# Mutating a minibinder against a RelE/ParE family toxin

The target is a type II toxin-antitoxin system RelE/ParE family toxin from Levilactobacillus parabrevis.

Target sequence: MEFQYYDWEEFKRFLNSLPNKDATELTELIFKIQKVGFSFSAKQQWIKKLSQNLYEIRSRRANNIQRVVYFHVENHIFVISHGFTKKTNKIPLHEINKAKRRKVIYLTRKDLHND

Starting binder: QDTPQQPLAYQFLKFIVNGMSDPDDRKSAVSSLRVLVESVGAELVRKILKKIKPKTKNKKGVALSKKEIEKIAAE

Backbone model:
Amino acid sequence: MEFQYYDWEEFKRFLNSLPNKDATELTELIFKIQKVGFSFSAKQQWIKKLSQNLYEIRSRRANNIQRVVYFHVENHIFVISHGFTKKTNKIPLHEINKAKRRKVIYLTRKDLHND
Amino acid sequence: QDTPQQPLAYQFLKFIVNGMSDPDDRKSAVSSLRVLVESVGAELVRKILKKIKPKTKNKKGVALSKKEIEKIAAE
Repeated sequence: MEFQYYDWEEFKRFLNSLPNKDATELTELIFKIQKVGFSFSAKQQWIKKLSQNLYEIRSRRANNIQRVVYFHVENHIFVISHGFTKKTNKIPLHEINKAKRRKVIYLTRKDLHND
Repeated sequence: QDTPQQPLAYQFLKFIVNGMSDPDDRKSAVSSLRVLVESVGAELVRKILKKIKPKTKNKKGVALSKKEIEKIAAE
């Protein structure tokens, strides 16, 4: 697995908004997922499917719950939509809808580029 | 040429170095450094480390020097 970023500057700001330990753990988890791949990461519950071609990376340190939403593009390439800190037991609908919109935009742009 | 990994690797190394300045976090920061080196290679880690500013000490202890961090990355 290789992660790319829909909006790297936005994702960088999210990481830097976290306490250092939380940012370290989440960033480490992203590298581990890229190394070991989907099947092992799913068995470890590091990732979970949200809907068709929409997934979350699951990071927790104490009561601090981080989520990163991503989607598959082609082959081993995946795109991170964005990250957020979970404030409730459910992922807010607007975070899911944000990721779905970014997925559609990204995949539409890629198809035009591949013509 | 930069790969998609370089921007994340830079941020990860910054977080690792910050963790190494706290004696309570040093062991976990060293473990994280090994994950980074295994992911992107020691040469890239050394290049990024040269770009990161030296840390100020935190109240608990003495930060590892860049030379010590480079030695761990070379392993």

Every structure and outcome here is a computer prediction of the interface, and none is an experimental measurement.

## The binder's first helix

The first candidate combines Q11D and F12Q. Binder Q11 rests against target W8 and K12 and hydrogen-bonds to N16, while binder F12 lies on target T27, E28 and F31. The pair ranks worse than the starting design, which remains the current lead. D11 keeps only target K12. Q12 touches target T27 and hydrogen-bonds to the T24 backbone but leaves E28 and F31, and binder F15 loses its backbone hydrogen bond to target N20. Less nonpolar contact is a plausible cause, though either mutation could be responsible.

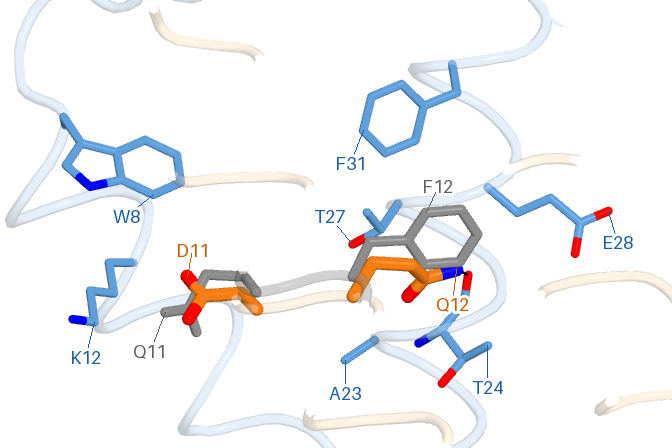
F12Q and Q11D near target W8, K12, T24, T27 and F31, with old side chains in gray, new ones in orange and target residues in blue. Only one of the repeated predictions is pictured each time, with dashes for its possible hydrogen bonds; the description keeps to bonds found in a majority of the models.

F12H, on its own, replaces that same ring over target T27, E28 and F31. Predicted affinity decreases sharply. Histidine still meets target T27 and F31 and adds a hydrogen bond to Y5, but the bonds from binder Q11 to target N16 and binder F15 to target N20 disappear. A smaller, more polar ring probably fills this site poorly and shifts the helix.

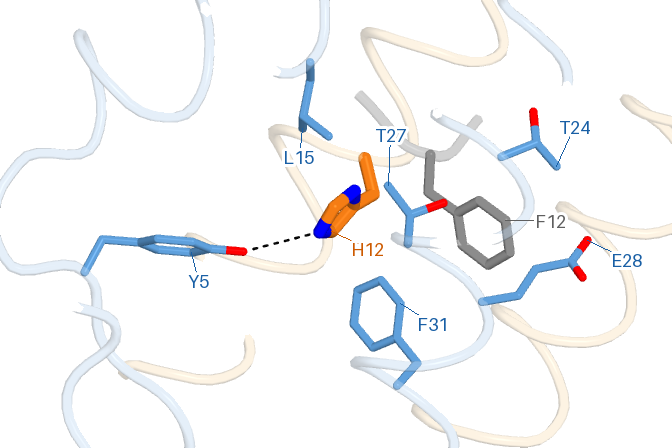
F12H among target Y5, T27, E28 and F31.

P7K changes a proline that sits against target W8 near the start of helix 1. This candidate is predicted to bind more tightly and becomes the current lead. K7 also lies on target W8, and binder P4 gains a contact with target Y5. Removing proline may let the helix settle more comfortably, with lysine's hydrocarbon stem covering the tryptophan.

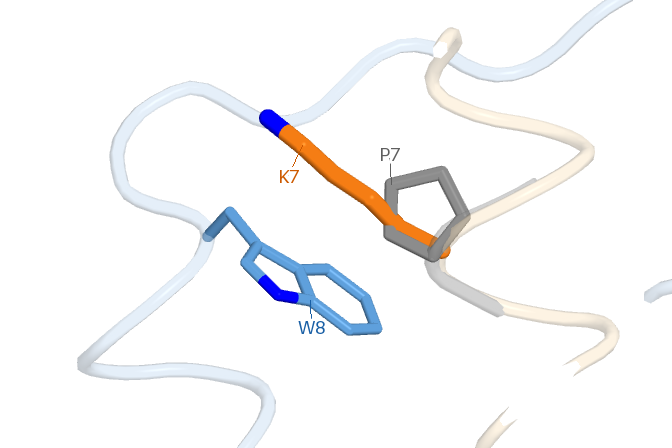
P7K beside target W8.

## Around the main contact patch

E43D shortens an acidic side chain in helix 3 that has no lasting contact with the target. The ranking hardly moves, so the current lead stays. Aspartate keeps the charge and is likewise out of contact.

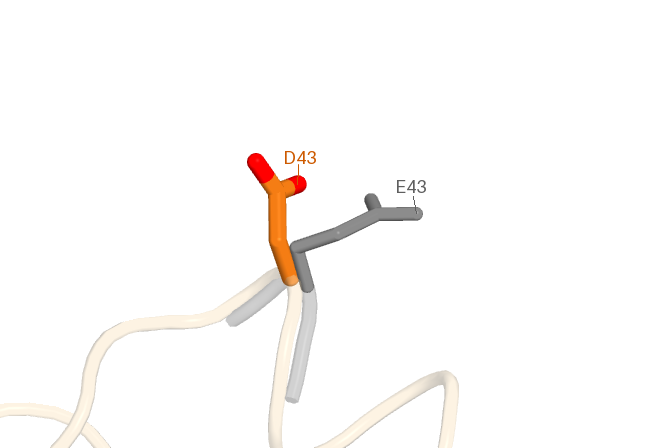
E43D, with no target residue near enough to draw.

Next come K7L, at the contact with target W8, and E38R, at a helix 2 salt bridge to target K35. Predicted affinity is about the same, and neither is kept. Leucine covers target W8, while arginine only grazes K35. Unless the effects cancel, neither the positive charge at binder position 7 nor this salt bridge matters much.

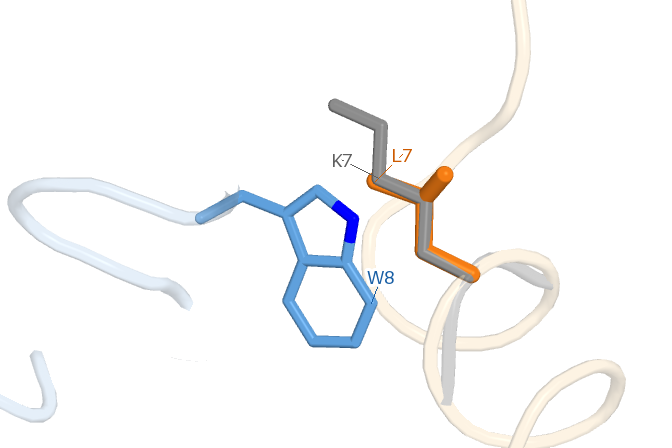
K7L next to target W8.

F15I is paired with V35E. Binder F15 spans target L15, N16, A23 and T24 and has a backbone hydrogen bond to N20, while binder V35 leans on target E28 and K32. The modelled interface deteriorates badly. I15 reaches only target N20 and T24, E35 puts a negative charge beside target E28, and binder F12 slips off target E28 and F31. Both lost aromatic coverage and charge repulsion are likely contributors, and a new backbone hydrogen bond from binder G19 to target N20 does not rescue the pair.

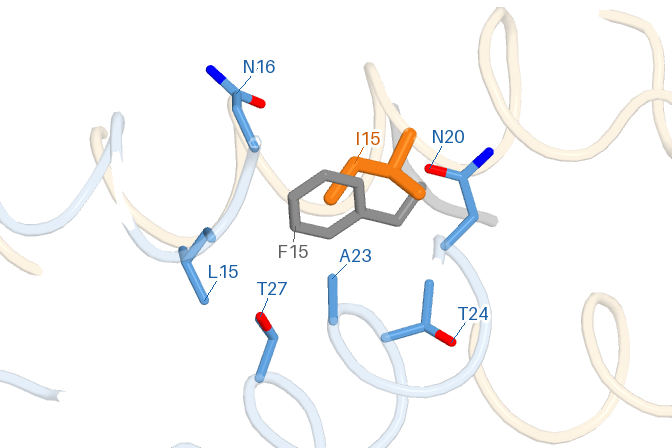
F15I with target L15, N16, N20, A23 and T24.

Another candidate joins K7L, on target W8, with L36A, which trims a helix 2 leucine touching target F31. It ranks about level with the current lead and is set aside. L7 retains target W8, A36 falls out of contact, and binder F12 loses a contact with target T24. Binder L36 seems dispensable here, perhaps because other residues also cover target F31.

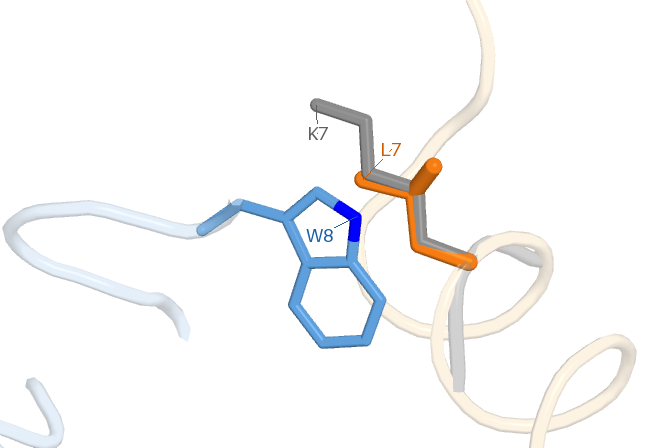
K7L against target W8.

M20R puts a charge on a helix 1 position that does not steadily touch the target. Predicted affinity is essentially unchanged, so methionine stays. Arginine finds no stable partner either, which probably explains the indifference.

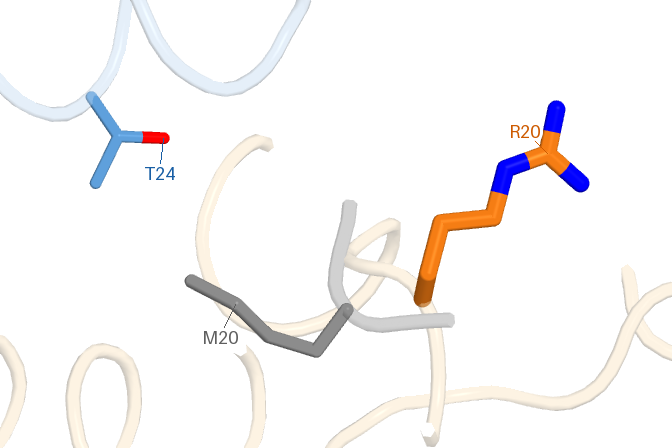
M20R, with target T24 nearby.

## The outer helices and the rim of the interface

K53A and K59Q remove lysines from helices 3 and 4, neither in regular contact with the target. The candidate ranks far better and takes over as the current lead, carrying P7K along. The new residues also stay clear of the target. Elsewhere, binder K14 gains a hydrogen bond to target N16 and binder N18 settles against target N20, while the binder's E38 and V40 lose their links to target K35 and F31, respectively.

The mutated residues' contacts do not explain the gain. Less positive charge might suit this lysine-rich target, or the helices might sit differently, and neither mutation can be credited alone.

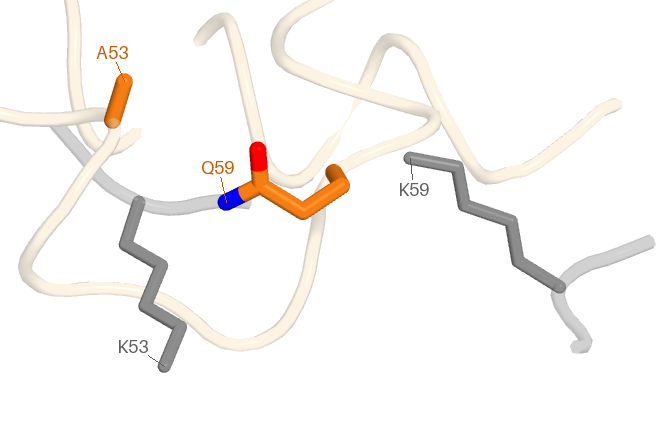
K53A and K59Q, with no target residue close enough to show.

Q5M and S32N alter two polar contacts. In the current lead, binder Q5 lies on target F31 and hydrogen-bonds to Q34, and binder S32 hydrogen-bonds to target E28. The result is predicted to bind much more weakly. M5 just brushes target F31, N32 touches target T24 instead of bonding to E28, and binder N18 loses its close fit on target N20. The salt bridge from binder E38 to target K35 returns, but apparently cannot make up for the missing hydrogen bonds.

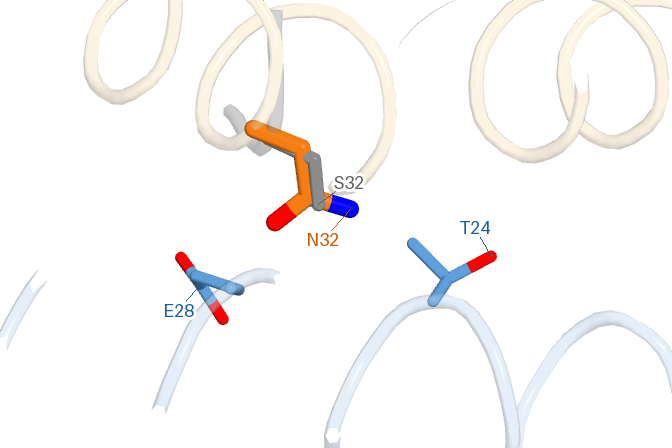
S32N near target T24 and E28.

K7M revisits the contact with target W8, alongside S31D at a helix 2 position with no persistent target contact. The modelled interface is neither better nor worse to any real degree, and the current lead stands. Methionine lies on target W8, and D31 remains unengaged. Lysine, leucine and methionine all seem to offer enough hydrocarbon for the tryptophan.

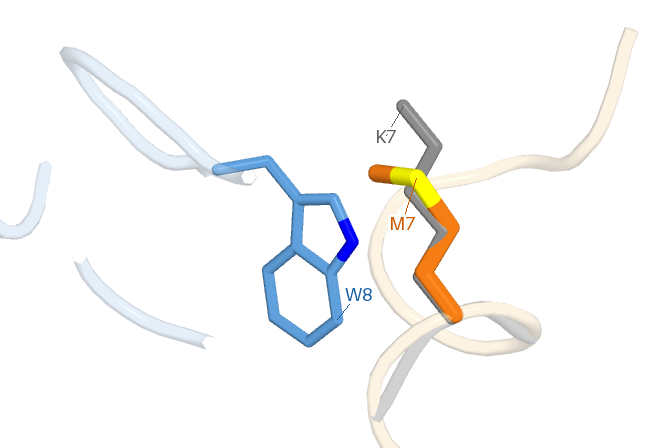
K7M alongside target W8.

## The nonpolar center and its neighbors

L8K is combined with D25P. Binder L8 nestles among target W8, T27, I30 and F31, and binder D25 in helix 2 forms a salt bridge with target K21. This candidate ranks far worse. The model cannot place the binder with confidence, so new contacts cannot be read. Burying a charge in a nonpolar pocket could be the cause, as could a proline that removes the salt bridge and strains a helix.

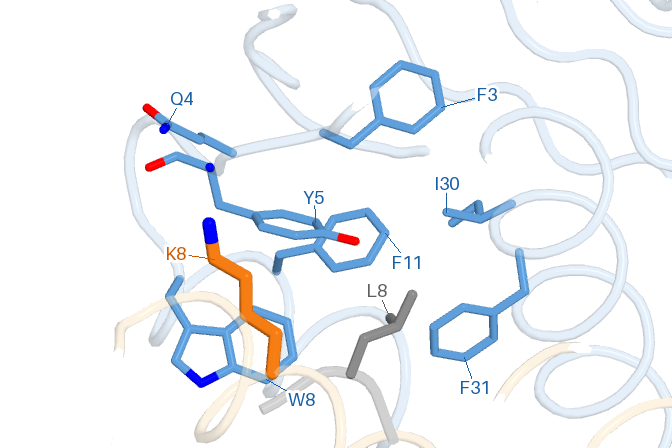
L8K among target W8, F11, I30 and F31.

A9E enlarges a residue that only skims target F31, and F15L replaces the ring covering target L15, N16, A23 and T24. Predicted affinity decreases steeply. L15 of the binder keeps target A23, T24 and the backbone bond to N20, but misses target L15 and N16. E9 now presses on target F31 as binder Q5 comes off it, and binder K14 loses its hydrogen bond to target N16. Like isoleucine, leucine may be too small at position 15, although glutamate crowding the target's ring could also be to blame.

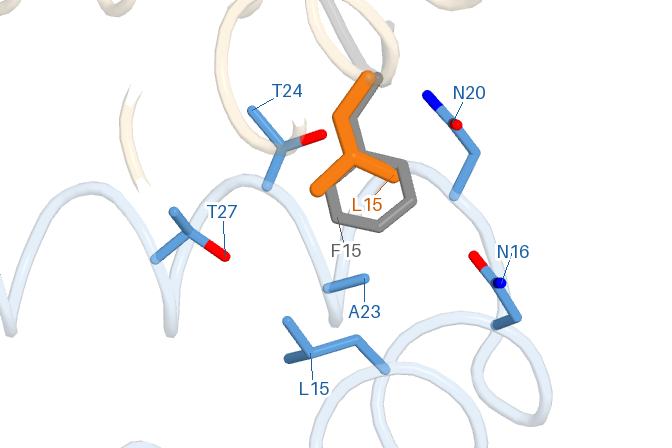
F15L with target L15, N16, N20, A23 and T24.

F12N is a single mutation of the ring that now covers target T24, T27, E28 and F31. The modelled interface deteriorates greatly. Asparagine hydrogen-bonds to target T27 and still touches F31, but gives up T24 and E28, and binder L8 loses target W8. As with glutamine and histidine, a new hydrogen bond seems a poor exchange for phenylalanine's broad nonpolar face.

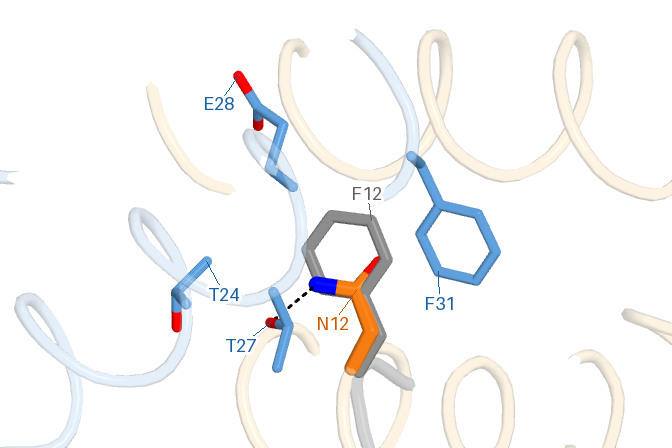
F12N facing target T24, T27, E28 and F31.

## The flanks of helices 1 and 2

Q11V changes the residue that touches target W8 and K12 and hydrogen-bonds to N16. It comes with E38S, at a position now only weakly touching target K35. The pair ranks much the same as the current lead and is not adopted. Valine keeps target W8 and K12 without the hydrogen bond, serine gains one to target K35, and binder F15 loses target N16. Covering W8 may be position 11's main job, since aspartate lost that contact, though the serine could be masking a cost.

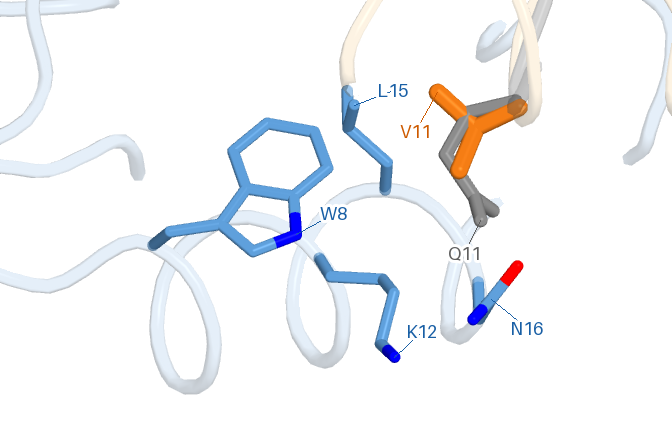
Q11V near target W8, K12 and N16.

P4L and V35W enlarge two side chains: binder P4 sits on target Q4 and Y5, and binder V35 on target E28 and K32. Together they are predicted to bind far more weakly. Leucine adds a contact with target W8, while tryptophan trades target E28 for F31, and binder S39 loses F31. The bulky ring may crowd helix 2 out of position, but the loss of proline could matter too.

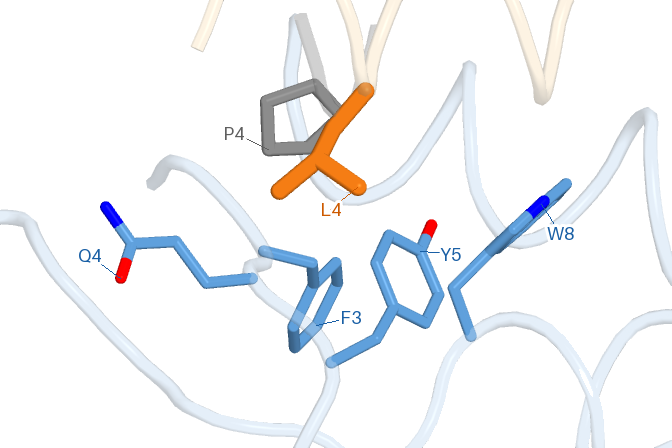
P4L beside target Q4, Y5 and W8.

A9Q lengthens the alanine at the edge of target F31, and N18Q lengthens the asparagine that rests on and hydrogen-bonds to target N20. The candidate ranks much worse. Q18 scarcely reaches target N20, and binder K14 loses its bond to target N16. Q9 moves onto target F31 while binder Q5 and S39 leave it. The echo of A9E suggests that a long residue at position 9 displaces its neighbors, though glutamine may also simply be too long at position 18.

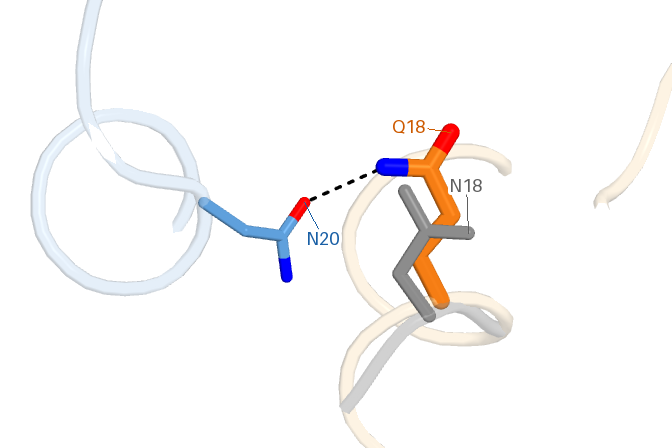
N18Q next to target N20.

## What this target wants from a binder

The best design overall carries P7K, K53A and K59Q. It ranks far better than the start, and its interface is predicted with confidence.

Final binder: QDTPQQKLAYQFLKFIVNGMSDPDDRKSAVSSLRVLVESVGAELVRKILKKIAPKTKNQKGVALSKKEIEKIAAE

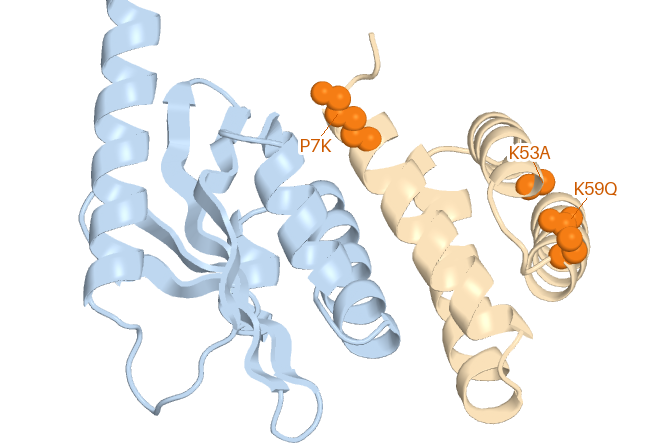
The final complex, with the target in pale blue, the binder in pale orange and side chains that differ from the start as orange spheres.

The predictions favor a helix 1 with a nonpolar face: binder L8 among target W8, T27, I30 and F31, binder F12 across target T24, T27, E28 and F31, and binder F15 over target L15 and A23. The case for F12 is firmest because it was mutated alone, whereas L8 and F15 changed only in pairs.

Around that center, the favored design keeps polar side chains of suitable reach: binder Q5 to target Q34, K14 to target N16, N18 to target N20, D25 to target K21 and S32 to target E28. Position 7 does better with lysine than proline and appears to accept leucine or methionine. Positions 11, 36 and 38 look adaptable, and the predictions prefer neutral residues at 53 and 59 as a pair.

The clearest thing to avoid is a polar replacement for binder F12. Paired mutations also argue, less directly, against a charge at binder position 8, proline at 25, smaller side chains at 15, long ones at 9, and an acidic or bulky residue in place of V35.